Client: The target is an ACT domain-containing protein from the Parcubacteria group: MKTINKNISAEKNFPIITVIGEDSKGIVAQISNLLWKKNVNIEEIKQGVIKGRFFMVMAVNLTQANIDFQGLAKELKLLGKKINLDISLYNKEVFTTINNI
The starting design is an 86-residue minibinder: SDEVEDILEFFEFILEEVLDEEDVSDNVVFILVIAAIIAIKFFKRSKGKNPKLKKQLNVMVEKAIDYLRKTGNDEGLRLVLRVLRQ

Computed backbone of the complex, before any changes:
Amino acid sequence: MKTINKNISAEKNFPIITVIGEDSKGIVAQISNLLWKKNVNIEEIKQGVIKGRFFMVMAVNLTQANIDFQGLAKELKLLGKKINLDISLYNKEVFTTINNI
Amino acid sequence: SDEVEDILEFFEFILEEVLDEEDVSDNVVFILVIAAIIAIKFFKRSKGKNPKLKKQLNVMVEKAIDYLRKTGNDEGLRLVLRVLRQ
Repeated sequence: MKTINKNISAEKNFPIITVIGEDSKGIVAQISNLLWKKNVNIEEIKQGVIKGRFFMVMAVNLTQANIDFQGLAKELKLLGKKINLDISLYNKEVFTTINNI
Repeated sequence: SDEVEDILEFFEFILEEVLDEEDVSDNVVFILVIAAIIAIKFFKRSKGKNPKLKKQLNVMVEKAIDYLRKTGNDEGLRLVLRVLRQ
């Protein structure tokens, strides 16, 4: 059986989901449910609460996903609007799109 | 609480995790790069451009850049530098 970790064009990095906003129950569950439905694997999670604000960063793996990067970014943005959180997706392709920072 | 200040504290949290560990995964290094980019992005969008927060951001960004250079992460380094110049 082939391992799927880190052997995928190592220079491309896994996309990163960022979540910023007011801390509330069920944030991780809602995001994970979306990822599960799209067959997106979670490779790494770092999270914390600072002064009542929730922060989370997830490295995700799209190699077997049933959604492409832009589609996932749109779904995450819609979810963020629904639950009142700033949810974004980053990698090289998205970074080119947000050059006006 | 100021959103930019809180974002800088989160960036600092990630940076300290990376600097304190000897065996950091590539995913965690990429998380550091993204945290730096987000901190720069939110600071540039802030209206007051608080000088204290700017100084704090600059210190943390320099530490992240030094780390990326030391570890040979040229792609991460280029990404951070590109955002700084915009």
What is the site like?

Consultant: Target strands present hydrophobic I16, I20, F55 and V57 alongside charged E44, K46 and D86, and a helix adds F95. All structures and binding effects here are computed, not measured. The starting design, our first baseline, has no reliable pose. Replacements carry forward only when a variant becomes the baseline.

Client: What happens with D6→A and L79→Q, together with I7→L and F42→R?

Consultant: The variant comes out far ahead in the prediction and becomes the baseline. A pose emerges: in binder helix 1, A6 touches target I50 and F55, and L7 touches F55. Helix 2's R42 forms a salt bridge with target D86, while helix 4's Q79 rests on target F95. Removing a charge beside hydrophobic residues plausibly helps, but no replacement is isolated.

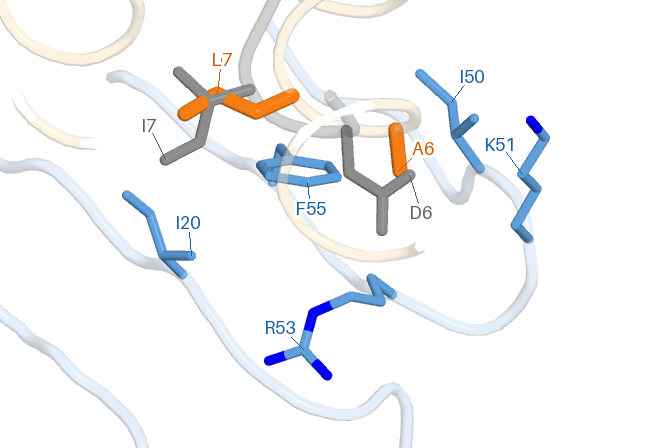
D6→A and I7→L near target I50 and F55, with old side chains gray, new ones orange and target residues blue. Throughout, dashed lines are the polar contacts of just the one model drawn; the text follows the consensus of the predictions, so the two can differ.

Client: And D20→S in helix 1 with I31→M in helix 2?

Consultant: The modelled interface improves, giving a new baseline. Position 20 has no lasting contact either way. I31 touches target E44, K46 and V57; M31 gives up K46 but adds I16, M58 and A59, perhaps because flexible methionine reaches farther across the strands. Binder S25 also gains a hydrogen bond to target E44.

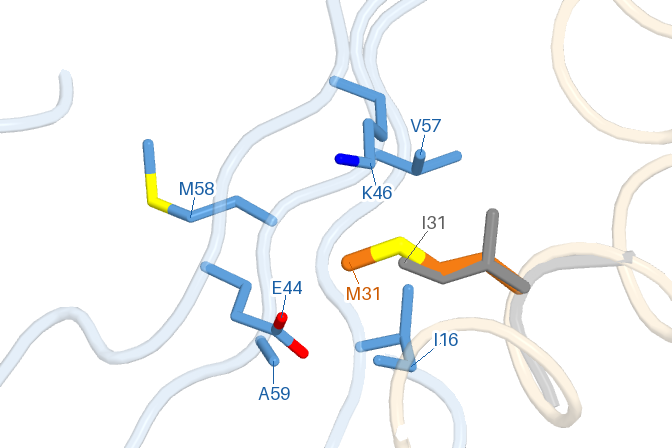
I31→M among target I16, E44, V57, M58 and A59.

Client: What about N27→T, F30→L and R42→Y in helix 2, plus Q79→L?

Consultant: That is computed to be strongly unfavorable. T27 loses asparagine's hydrogen bond to target E44. F30 lies against target I16, Y90, N91, K92 and F95, whereas L30 reaches only I16. Y42 reduces the D86 salt bridge to a hydrogen bond, and L79 loses glutamine's bond to the target F95 backbone.

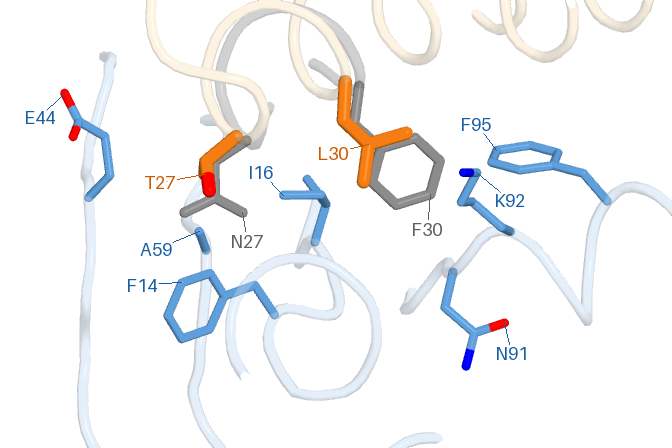
F30→L and N27→T near target F14, I16, E44 and F95.

Client: E3→D in helix 1, with S25→A in the following loop?

Consultant: The pair comes out behind in the prediction. D3 trades packing on target R53 for a salt bridge, but alanine lacks the hydroxyl that bonds to target E44. That loss may outweigh the new charge pair.

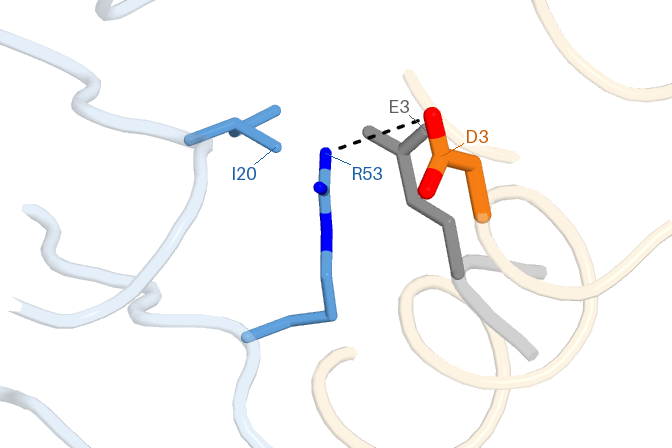
E3→D near target R53 and I20.

Client: Suppose we combine D2→G, A6→K, F10→Q and F30→M.

Consultant: The modelled interface deteriorates sharply, leaving no dependable pose. In the baseline, binder D2 only grazes target K51, but A6 sits against I50, R53 and F55, and F10 covers a stretch including I50, F55 and V57. A long, charged lysine and a polar glutamine probably suit that largely hydrophobic patch poorly.

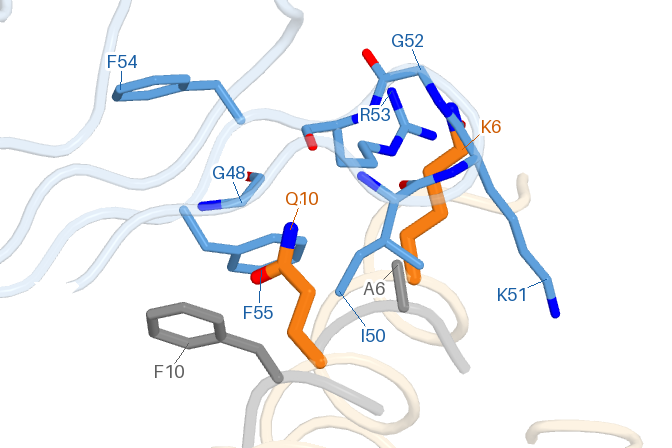
F10→Q and A6→K, overlaid on the baseline pose, near target I50, R53 and F55.

Client: How does N27→T fare with F30→P?

Consultant: It is predicted to destabilize the complex. T27 keeps the hydrogen bond to target E44 here, but P30 merely brushes target I16, and the pose moves. Proline removes the aromatic surface and may distort the helix.

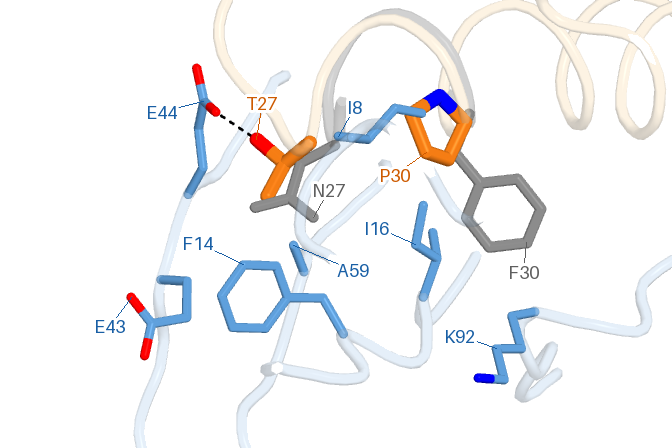
N27→T and F30→P near target F14, I16 and E44.

Client: Take E17→M in helix 1, with F30→Y, I37→L and R42→Q in helix 2.

Consultant: This falls far behind in the prediction. Y30 adds hydrogen bonds to the target backbone at N91 and K92, but L37 moves from target F95 to I98. Neutral M17 and Q42 give up salt bridges to target K46 and D86, a plausible cost.

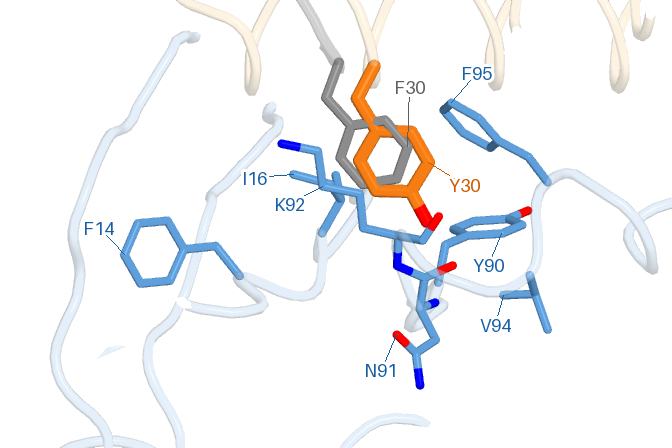
F30→Y near target I16, N91, K92 and F95.

Client: What do E9→Q in helix 1 and M31→E do?

Consultant: They are predicted to destabilize the complex greatly. Q9 still touches target I50 but loses the salt bridge to K51. E31 no longer reaches target M58 or A59 and puts a negative charge beside E44, which probably repels it.

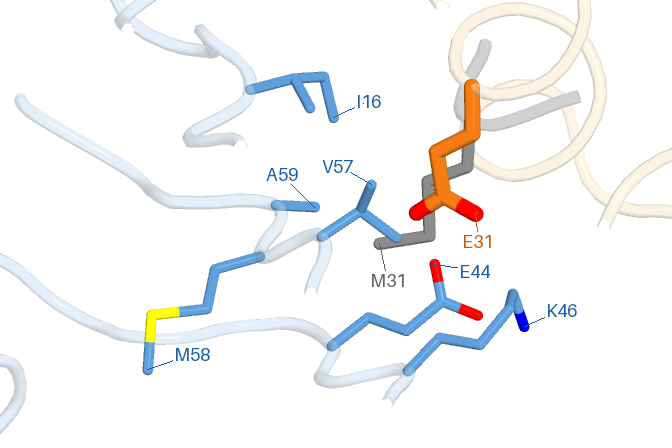
M31→E near target I16, E44 and V57.

Client: And F30→M with R82→M in helix 4?

Consultant: The prediction is essentially unchanged, so the baseline stays. M30 retains target I16, N91 and K92 while losing Y90 and F95. M82 drops arginine's hydrogen bond to the target N99 backbone. Apparently neither the ring nor that bond is indispensable.

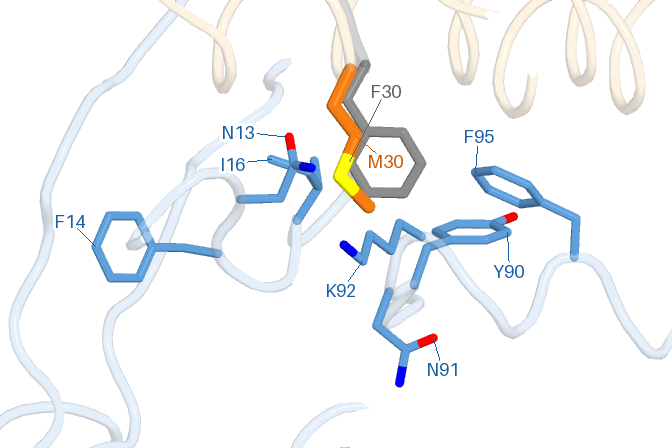
F30→M near target I16, N91 and K92.

Client: What of D2→N, E3→D, E9→F and R42→F?

Consultant: The modelled interface deteriorates markedly. N2 and D3 lose touch with the target. F9 lies against target I50 and K51 without a salt bridge, and F42 leaves both I20 and D86. Aromatic bulk seems a poor substitute for these charge pairs.

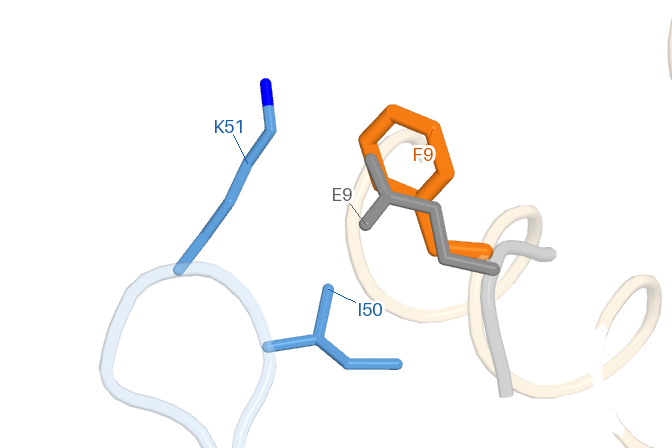
E9→F beside target I50 and K51.

Client: Consider D2→N, L7→N and E9→M, with I34→E in helix 2.

Consultant: That set is computed to be highly unfavorable. The binder shifts, and M9 spreads over more target residues but forfeits the K51 salt bridge. N2 makes no stable contact, N7 leaves target F55, and E34 only skims Y90, where isoleucine engages I16, Y90 and F95. Polar side chains likely mismatch these hydrophobic surfaces.

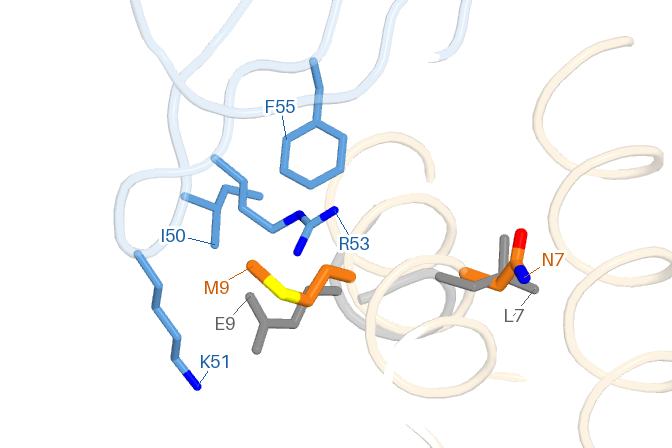
E9→M and L7→N near target I50, K51 and F55, with the old binder overlaid on the new pose.

Client: How about I14→V in helix 1 and I37→T?

Consultant: They come out far behind in the prediction. Position 14 grazes target V57 either way, but smaller, polar T37 loses target F95. The pose shifts and helix 1 changes partners, suggesting that hydrophobic bulk at these positions helps seat the binder.

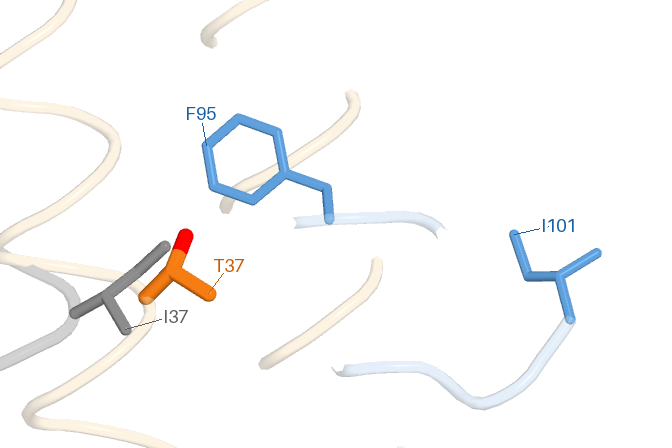
I37→T near target F95 and I101.

Client: E3→V with F30→T?

Consultant: A large destabilization of the complex is predicted. V3 still touches target R53, while T30 keeps only I16 and F95. Binder I38 and R42 also lose target I20. Threonine may be too small, and it favors helices poorly.

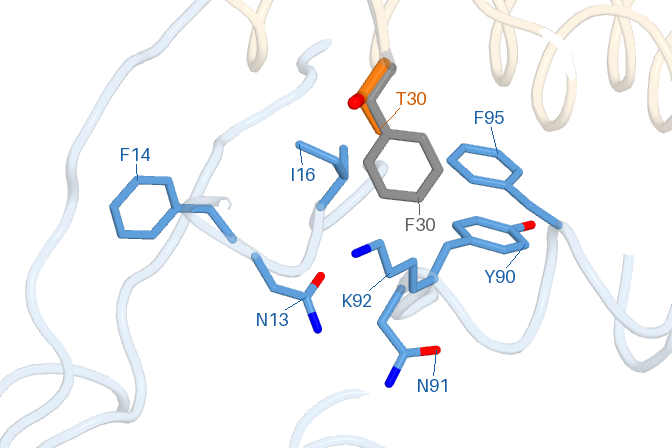
F30→T near target I16, K92 and F95.

Client: What does E3→N with R82→L give?

Consultant: The modelled interface deteriorates severely. N3 leaves target R53 and just brushes D86, while L82 loses N99. The binder moves, pulling A6 off target I50 and F55. Since losing N99 is tolerated with M82, that loss alone is an unlikely explanation.

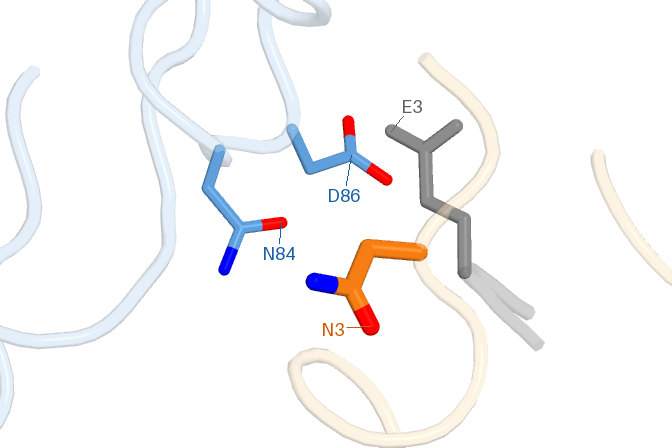
E3→N near target N84 and D86, with the old binder overlaid on the new pose.

Client: And E5→Y and E9→F in helix 1, with F30→M and K41→G in helix 2?

Consultant: The combination is computed to be unfavorable. Y5 touches target K51 and F9 touches I50, but both salt bridges to K51 vanish, a likely penalty. M30 keeps target I16, K92 and F95. Position 41 has no persistent contact, though glycine may loosen the helix.

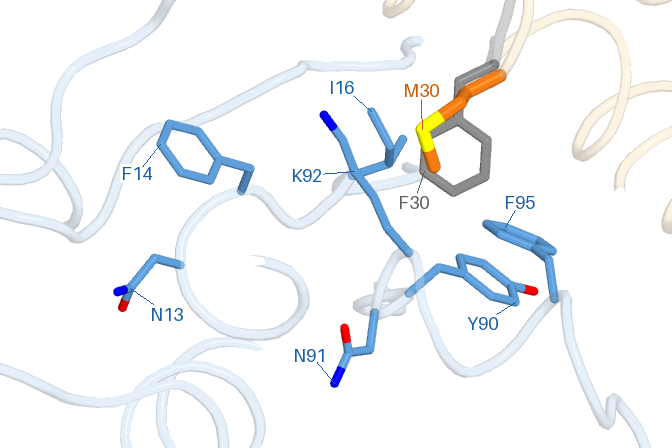
F30→M near target I16, K92 and F95.

Client: What about S25→Y with F30→L?

Consultant: This lands far behind in the prediction, without a trustworthy pose. Tyrosine may be too bulky where serine bonds to target E44, and leucine may cover less of the surface around target I16. Their effects cannot be separated.

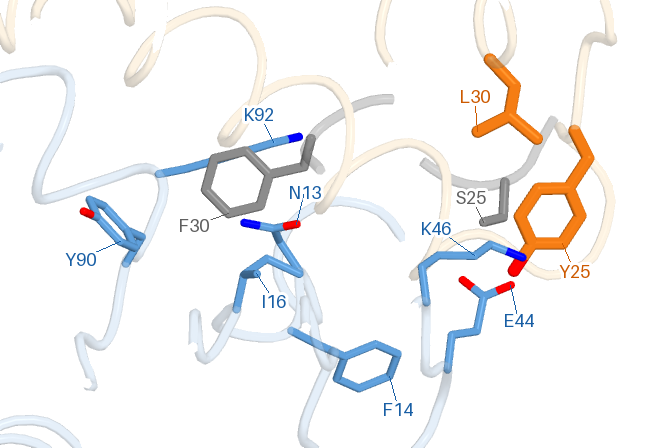
F30→L and S25→Y, overlaid on the baseline pose, near target I16, E44 and K92.

Client: And A35→V in helix 2 with R82→K?

Consultant: These are predicted to stabilize the complex and form the new baseline. V35 lightly touches target V57, which alanine does not, and K82 trades N99 for a glancing contact with T96. Binder I14 gains target K46. Such small changes do not clearly explain the gain.

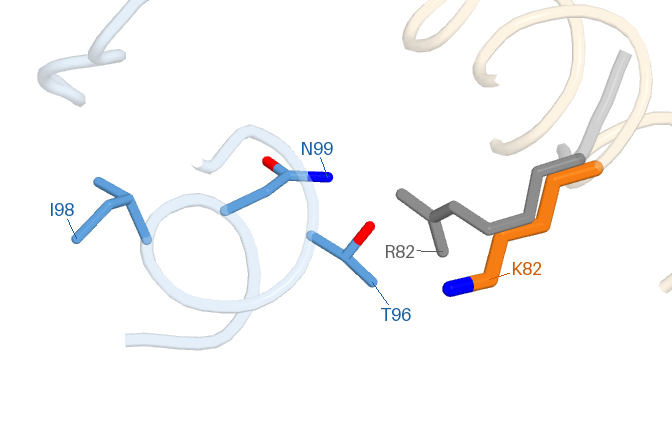
R82→K near target T96, I98 and N99.

Client: Which design is best overall?

Consultant: That one, far ahead of the start in the prediction and with a confidently modelled interface. It carries D6→A, I7→L, D20→S, I31→M, A35→V, F42→R, L79→Q and R82→K: SDEVEALLEFFEFILEEVLSEEDVSDNVVFMLVIVAIIAIKRFKRSKGKNPKLKKQLNVMVEKAIDYLRKTGNDEGLRQVLKVLRQ

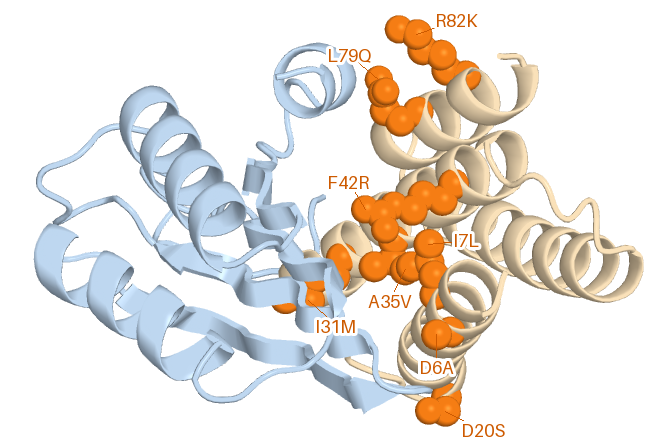
The final complex, with the target pale blue, the binder pale orange and side chains that differ from the start as orange spheres.

Client: So what does this target want?

Consultant: The predictions favor hydrophobic packing by two helices. In binder helix 1, small A6 and larger L7 and F10 cover the area around target I50 and F55. In helix 2, M31 spans target I16 and V57, I34 and a large residue such as F30 meet I16 and F95, and I38 meets I20.

Around these, they favor complementary polar groups: binder E5 and E9 for target K51, E17 for K46, R42 for D86, and S25 and N27 for E44. They disfavor variants that remove those salt bridges, put an acid at 31 or 34, shrink position 30 to threonine or proline, or make 7, 10 or 37 polar. Because the replacements come in groups, each single-position preference remains an inference.